# Nanobody side chains at the surface of a DUF2829 protein

The target is a DUF2829 domain-containing protein from Enterobacteriaceae.

Target sequence: MNVSLVDILDKLQPGRRVPARRSAWHLPYIVFLERRGNDLIALNPVTEDSVTLSPESLLATDWEYC

Starting nanobody, numbered sequentially rather than by an antibody scheme: AVQLQASGGGFVQPGGSLRLSCAASGFTGSVIAMGWFRQAPGKEREFVSYIYGYRGFRYYADSVKGRFTISRDNSKNTVYLQMNSLRAEDTATYYCAKEDYSRDDYNPPPDIYWGQGTQVTVSS

In silico complex, binder last:
Amino acid sequence: MNVSLVDILDKLQPGRRVPARRSAWHLPYIVFLERRGNDLIALNPVTEDSVTLSPESLLATDWEYC
Amino acid sequence: AVQLQASGGGFVQPGGSLRLSCAASGFTGSVIAMGWFRQAPGKEREFVSYIYGYRGFRYYADSVKGRFTISRDNSKNTVYLQMNSLRAEDTATYYCAKEDYSRDDYNPPPDIYWGQGTQVTVSS
């Protein structure tokens, strides 16, 4: 089911990460989403460096867990 | 130039197994994000499986979960796809792919490099 980033943040335990993607993205493109306190951080799934999500992606509701 | 050499395709009966290999060369660093797509005649190319990063997160299409296993040998810069319990609908050309996740500008998506295909035919 497609969800928002707020929905993911609400269910993600602090200090945990999940692999996720937007349905609009071509596979195999994913990010890791990690909760740090009340912040949600996107990470490159290979390097684990922080990834800047576009405003469109931040407001999107087509996110899904991988 | 990055080159991807796929092999291991063949003819097999339903319920059988095959193991595909994809060796990568012409890049710096280890095998980091590689995997498999497939395309049957008259159909769009579809995602099969991928392995990401040194931690080896593995992602599978729903249609192959529980039957296919992706793995990696970093010493050979090679990924493998073990395909078990093969079905007629698995018949396709299987393509190896590699994404270049080394870029700092993650926006737009990383470049994708494609190998030549290897044919898998599942028929009685």

All structures and binding effects described here are computed predictions, not measurements.

## The surface around target Pro28

Provided Y59D is present, the binder's hold on the target is predicted to loosen. In the parent sequence, meaning the best design so far, Tyr59 of CDR2 rests against target Leu27, Ile30 and Cys66. With aspartate, the binder cannot be placed reliably. A short, charged side chain probably suits this nonpolar patch poorly, and Tyr59 stays.

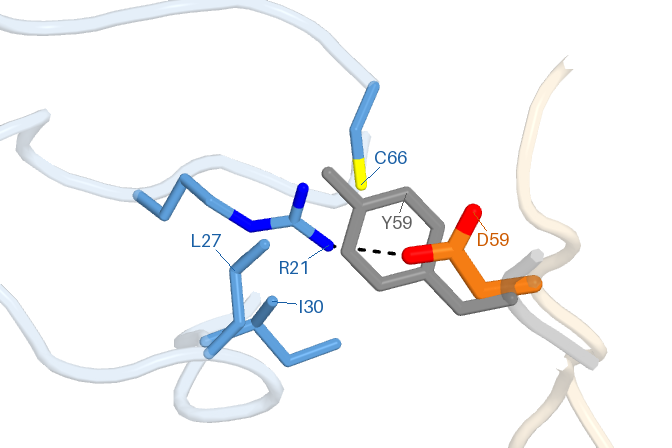
Y59D near target Arg21, Leu27, Ile30 and Cys66, with the old side chain gray, the new one orange and target residues blue. The close-ups each come from a single predicted structure, whose polar contacts are dashed; the discussion ignores those that don't recur across predictions.

If the binder is given E99A/R103N in CDR3, it is expected to bind far better. Glu99 touches target Pro28, while Ala99 touches Tyr29 too. Arg103 only grazes target Asn44, whereas Asn103 hydrogen-bonds to it and pairs backbones with target Thr52. Backbone hydrogen bonds to the target also shift from binder Tyr101 and Tyr106 to Asp100 and Asp105. Removing a charge beside proline and fitting a compact amide may both help, but their effects cannot be separated. This variant becomes the parent sequence.

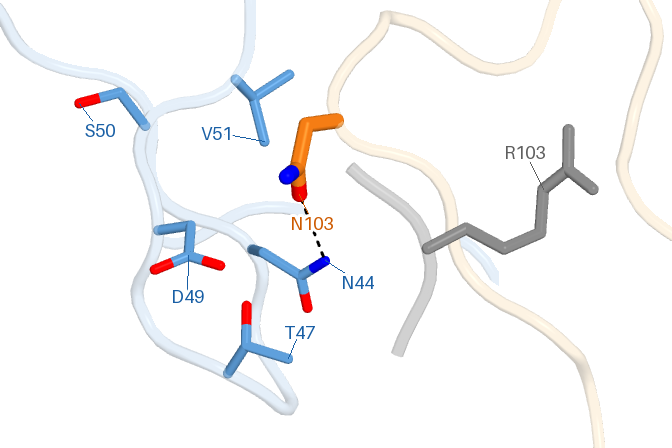
R103N near target Asn44, Thr47 and Val51, with the old binder laid onto the new pose.

## The CDR2 face

Compared with the parent sequence, R55S is equivalent in predicted binding. Binder Arg55 forms a salt bridge with target Glu48 but also lies near the positive target Arg17. Serine merely brushes target Phe32 and Pro45. Losing an attraction and a repulsion together may leave the balance unchanged, and the mutation is not carried forward.

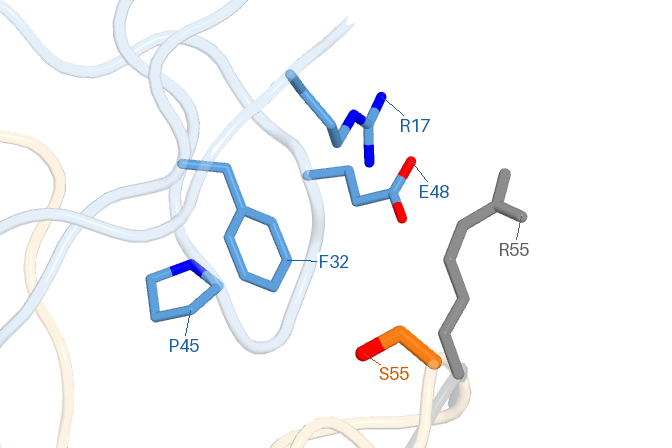
R55S with target Arg17, Phe32, Pro45 and Glu48.

With Y52R present, the modelled hold loosens sharply. Binder Tyr52 lies against target Pro28, Ile30 and Pro45 and hydrogen-bonds to the Pro28 backbone. The arginine variant has no dependable pose. A flexible, charged chain is presumably a poor substitute for a ring among these nonpolar residues.

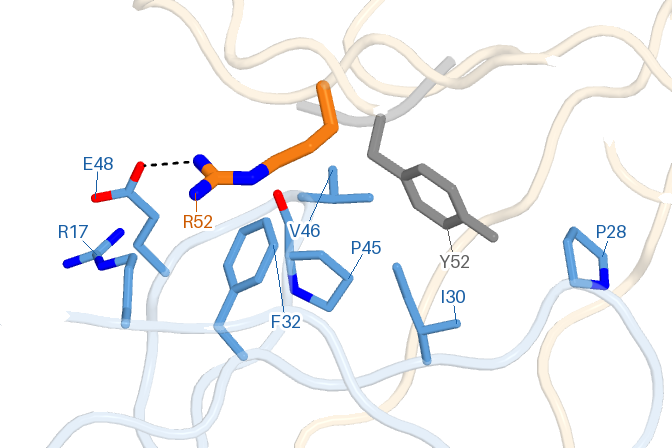
Y52R with target Arg17, Pro28, Ile30 and Pro45.

Given F57I, the binder is predicted to bind far worse. Its Phe57 covers target Pro19, Ile30, Phe32 and Cys66, and with isoleucine no convincing complex emerges. Both side chains are hydrophobic, so the patch seems to need the reach and flat shape of the phenyl ring as well.

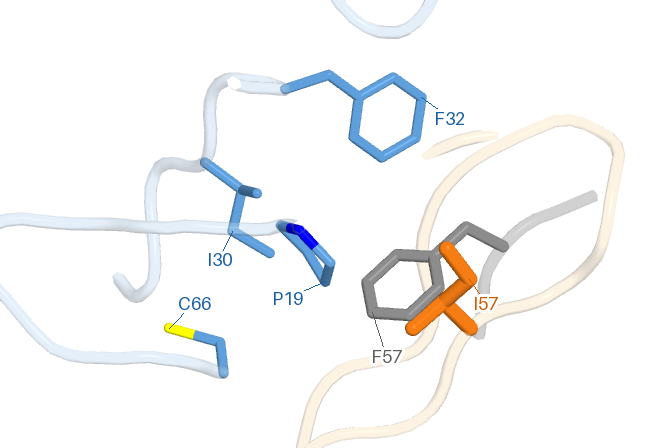
F57I with target Pro19, Ile30, Phe32 and Cys66.

Against the parent sequence, Y52S is computed to be far weaker. Serine touches target Phe32 but loses the tyrosine's hydrogen bond and its contacts with target Pro28, Ile30 and Pro45. The binder shifts, and its framework residues Phe47 and CDR2 residue Tyr50 both leave target Pro28. Tyr52 may therefore help seat the surrounding interface.

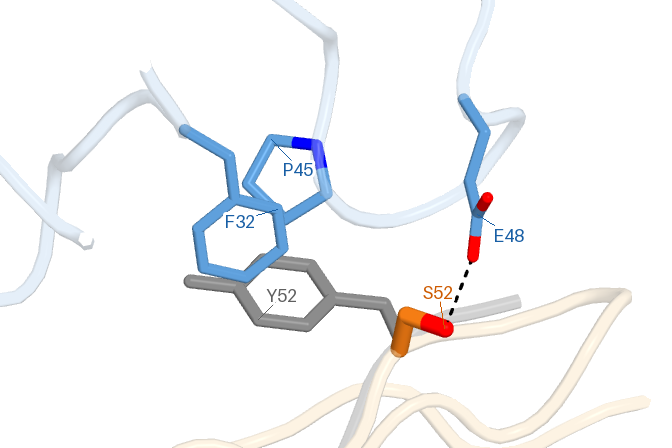
Y52S near target Phe32, Pro45 and Glu48, with the old binder laid onto the new pose.

## Where CDR3 and CDR2 meet the target

Provided Y101F is present in CDR3, the predicted hold tightens. Binder Tyr101 contacts target Tyr29, Pro45 and Val46 and hydrogen-bonds to the backbone of Pro28. Phenylalanine gives up that bond but keeps the other contacts, settles against Pro28 and bonds through its own backbone to target Asn44. Losing the hydroxyl may let the ring sit more snugly. The mutation joins the parent sequence.

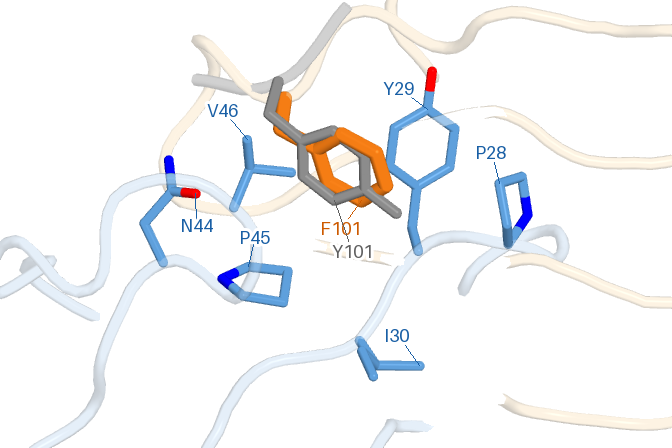
Y101F with target Pro28, Tyr29, Asn44, Pro45 and Val46.

If the binder receives Y52V/P110L, it is expected to bind far worse. Val52 keeps only the contact with target Pro45, and in CDR3, Leu110 skims the target Tyr29 that proline rested against. The other substitutions of Tyr52 make that position the likelier cause, although this variant isolates neither mutation.

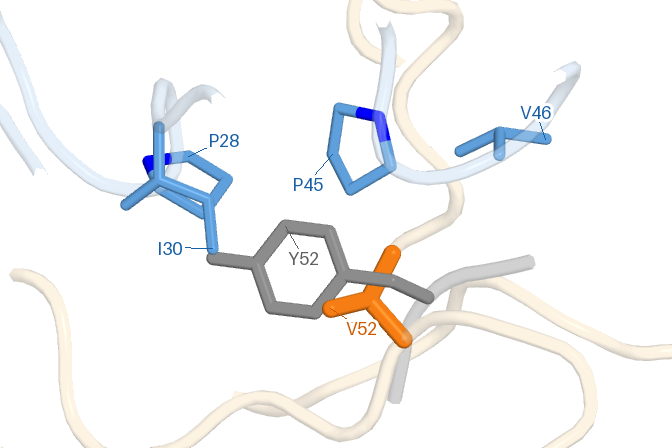
Y52V with target Pro28, Ile30, Pro45 and Val46.

Relative to the parent sequence, D100A is far weaker in predicted binding. Asp100 of CDR3 hydrogen-bonds to target Tyr29 through its backbone, and the alanine variant cannot be positioned with confidence. Alanine has the same backbone groups, so this contact does not explain the result. The aspartate might instead help shape the loop.

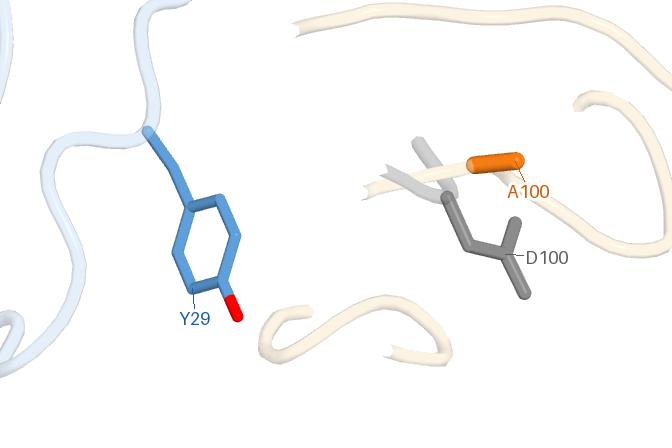
D100A beside target Tyr29.

With F57H in CDR2, the hold is predicted to loosen greatly. The contacts of binder Phe57 with target Pro19, Ile30, Phe32 and Cys66 give way to an uncertain pose. Histidine is flat and aromatic, but smaller and more polar. Together with the isoleucine variant, this suggests that the site needs both a ring and a nonpolar surface.

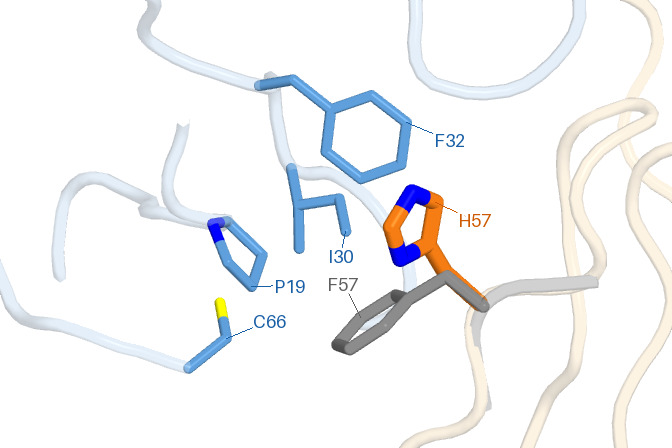
F57H near target Pro19, Ile30, Phe32 and Cys66, with the variant laid onto the earlier design's pose.

Given Y52R/Y106T, the binder is expected to bind far worse. Besides the Tyr52 ring at target Pro28, this removes CDR3's Tyr106, which lies against target Trp25 and Tyr29 and hydrogen-bonds to the Ile30 backbone. No reliable arrangement results. Y52R alone was already very damaging, so little can be concluded about threonine at 106.

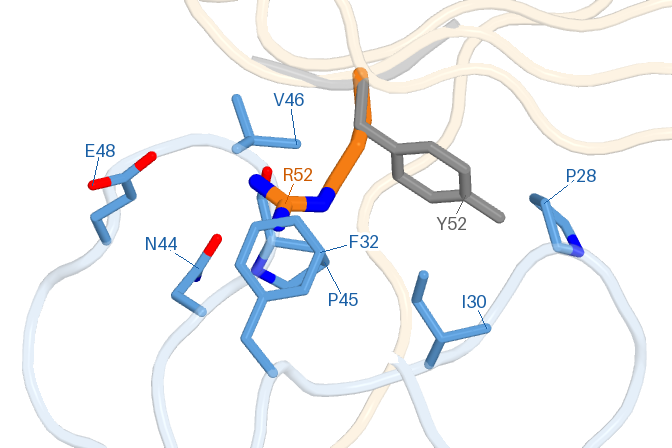
Y52R near target Pro28, Ile30 and Pro45, with the variant laid onto the earlier design's pose.

## The CDR3 rim and the CDR2 tyrosines

Compared with the parent sequence, P108R is predicted to bind more strongly. Binder Pro108 has no consistent target contact, and arginine only grazes target Tyr29. Elsewhere in CDR3, Ser102 gains a backbone hydrogen bond to target Asn44, Asp105 meets target Leu53, and Asn107 bonds to target Arg22, while Ala99 and Asp100 lose contacts with target Tyr29. The benefit is probably indirect, since replacing a rigid proline can let a loop resettle. Arg108 is carried forward.

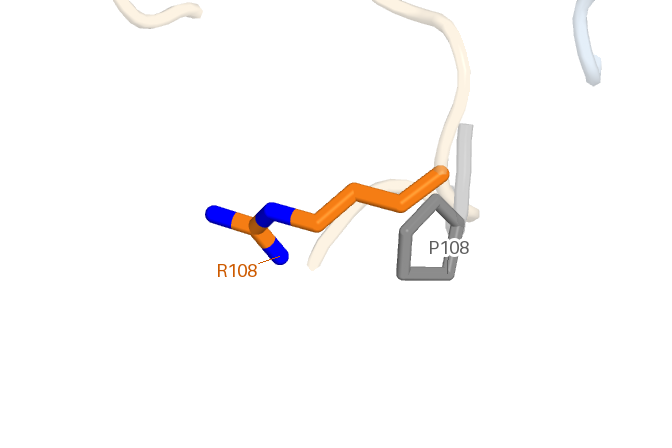
P108R, with no target residue close enough to be drawn.

Provided Y52L is present, the computed hold loosens sharply. Leucine is nonpolar, but its side chain can neither mimic the ring between target Pro28, Ile30 and Pro45 nor bond to the Pro28 backbone, and the pose becomes uncertain. Charged, small and aliphatic replacements all fare badly, which suggests that tyrosine's combination of ring and hydroxyl matters here.

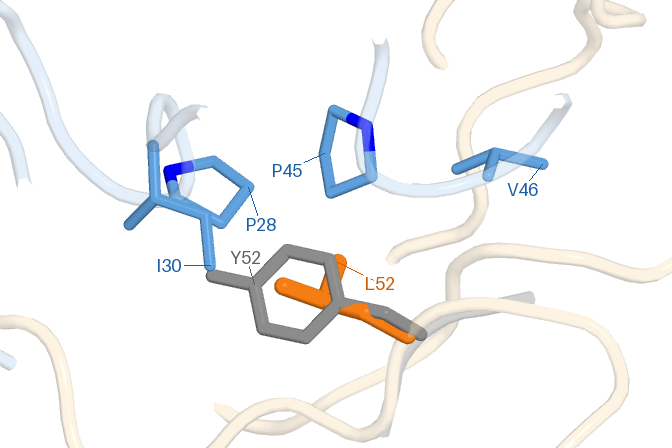
Y52L near target Pro28, Ile30, Pro45 and Val46, with the variant laid onto the earlier design's pose.

If the binder is given Y59F, it is predicted to bind far worse. Its Tyr59 now contacts target Arg21 as well as Leu27, Ile30 and Cys66, and phenylalanine yields no trustworthy complex. The hydroxyl may suit the polar edge of this patch, but it makes no evident hydrogen bond to the target, so the contacts leave the size of the loss unexplained. Note that the same chemical change helped at binder position 101.

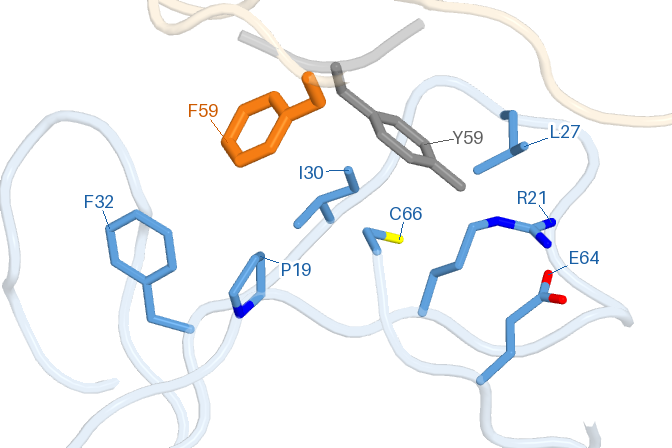
Y59F with target Arg21, Leu27, Ile30, Glu64 and Cys66.

## The middle of CDR3 and the edges of CDR2

Against the parent sequence, Y106D is modelled as far weaker. Binder Tyr106 lies against target Trp25, Tyr29 and Val31. Aspartate keeps Trp25 and Tyr29, loses Val31, meets Leu53 and hydrogen-bonds to target Thr52, Ser54 and Ser57. Meanwhile, binder Ala33, Gly53 and Tyr59 lose contacts with target Val46, Pro45 and Arg21, respectively. New hydrogen bonds largely replace bonds to water, and here they apparently cannot repay the lost ring and the disturbance elsewhere.

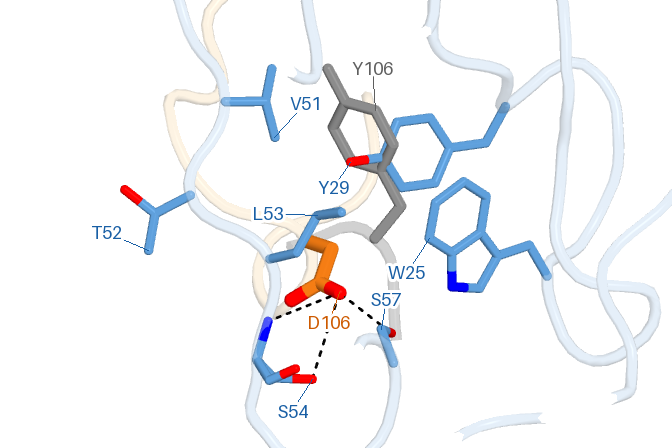
Y106D with target Trp25, Tyr29, Thr52, Ser54 and Ser57.

With D105M present, the hold is expected to loosen. Binder Asp105 pairs backbones with target Thr52, lies along Leu53 and Ser54, and hydrogen-bonds to Ser54 and Ser57. Methionine trades all of this for contact with target Tyr29, and binder Ser102, Asn103 and Asn107 also lose hydrogen bonds. New bonds from binder Asp100 and Tyr106 seem not to compensate, suggesting that the carboxylate anchors this stretch of the loop.

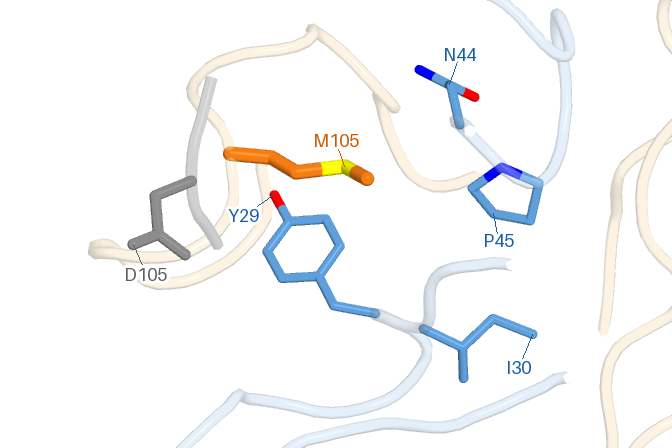
D105M near target Tyr29, Ile30, Asn44 and Pro45, with the old binder laid onto the new pose.

Given Y59I, the binder is predicted to bind worse. Isoleucine retains target Ile30 and Cys66 but no longer reaches Arg21 or Leu27, and binder Ser102 and Asn103 lose hydrogen bonds to the target. Tyrosine appears to span this patch best, though the contacts do not show why isoleucine costs less than phenylalanine.

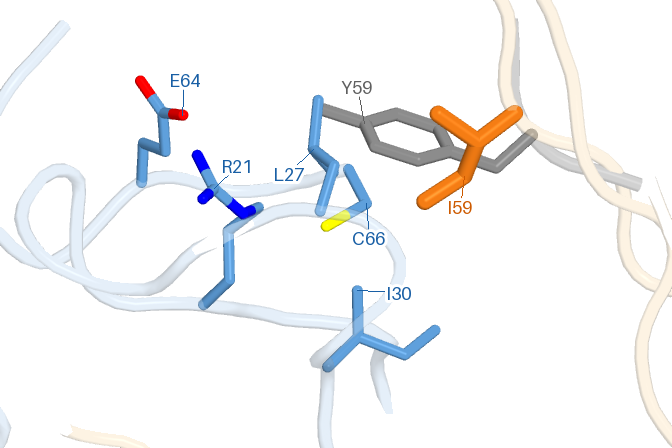
Y59I with target Arg21, Leu27, Ile30 and Cys66.

Relative to the parent sequence, N103V is far weaker in computed binding. Binder Asn103 hydrogen-bonds to target Asn44 and the Thr52 backbone, whereas valine makes no lasting contact. The binder shifts, and its Ser102 and Asp105 lose contacts too. The small amide probably keeps CDR3 aligned, a role that neither valine nor the original long arginine appears to fill.

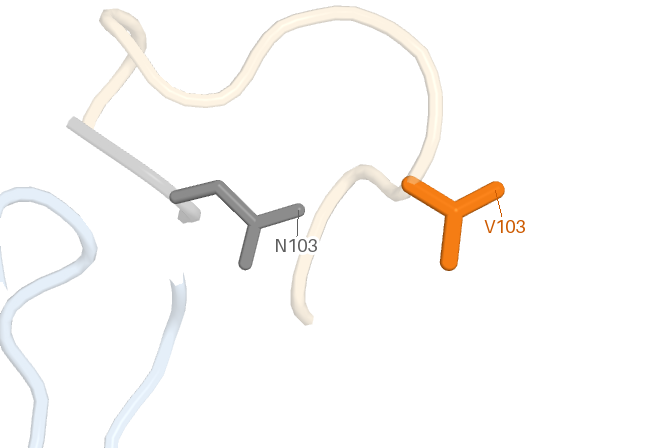
N103V, with the old binder laid onto the new pose and no target residue close enough to be drawn.

Provided R55S/Y106D is present, the predicted hold loosens. Ser55 exchanges the salt bridge with target Glu48 for contact with Phe32. Asp106 again leaves target Val31 and bonds to Ser54 and Ser57, while binder Gly53 loses its backbone bond to target Pro45. The penalty is smaller than for Y106D alone, for reasons the contacts do not reveal, and the parent sequence stands.

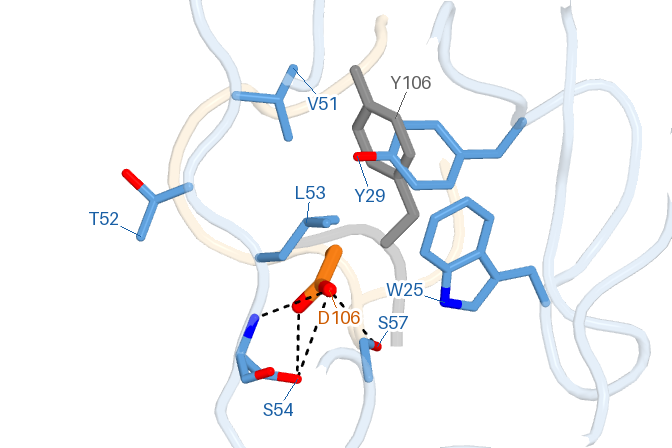
Y106D in the R55S/Y106D variant, with target Trp25, Tyr29, Leu53, Ser54 and Ser57.

## The whole interface

The best design carries E99A/Y101F/R103N/P108R and is predicted to bind far better than the starting nanobody, with a confidently modelled interface.

Final sequence: AVQLQASGGGFVQPGGSLRLSCAASGFTGSVIAMGWFRQAPGKEREFVSYIYGYRGFRYYADSVKGRFTISRDNSKNTVYLQMNSLRAEDTATYYCAKADFSNDDYNRPPDIYWGQGTQVTVSS

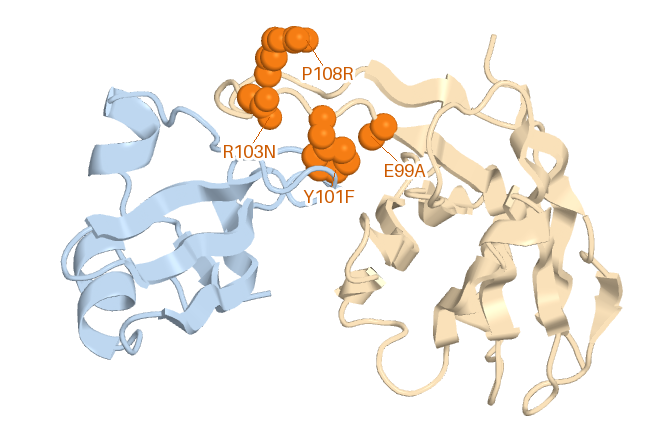
The final complex, with the target pale blue, the binder pale orange and side chains that differ from the start as orange spheres.

The predictions favor a binder that lays aromatic rings across the target's nonpolar surface. In CDR2, that means Tyr52 at target Pro28, Ile30 and Pro45, Phe57 at target Pro19 and Phe32, and Tyr59 at target Leu27 and Cys66. In CDR3, it means Phe101 at target Pro28, Tyr29 and Pro45, and Tyr106 at target Trp25 and Val31.

They also favor short polar side chains where the target offers hydrogen bonds: binder Asn103 at target Asn44, and binder Asp105 at target Ser54 and Ser57. Binder Asp100 and Arg108 are preferred, perhaps for loop shape, while Ala99 is supported only in combination with Asn103. Binder position 55 tolerates serine, so its salt bridge appears dispensable.

The changes to avoid, on these predictions, are replacing the CDR2 rings, even with close relatives, putting hydrophobic side chains at binder positions 103 or 105, and trading the ring at 106 for an aspartate's hydrogen bonds.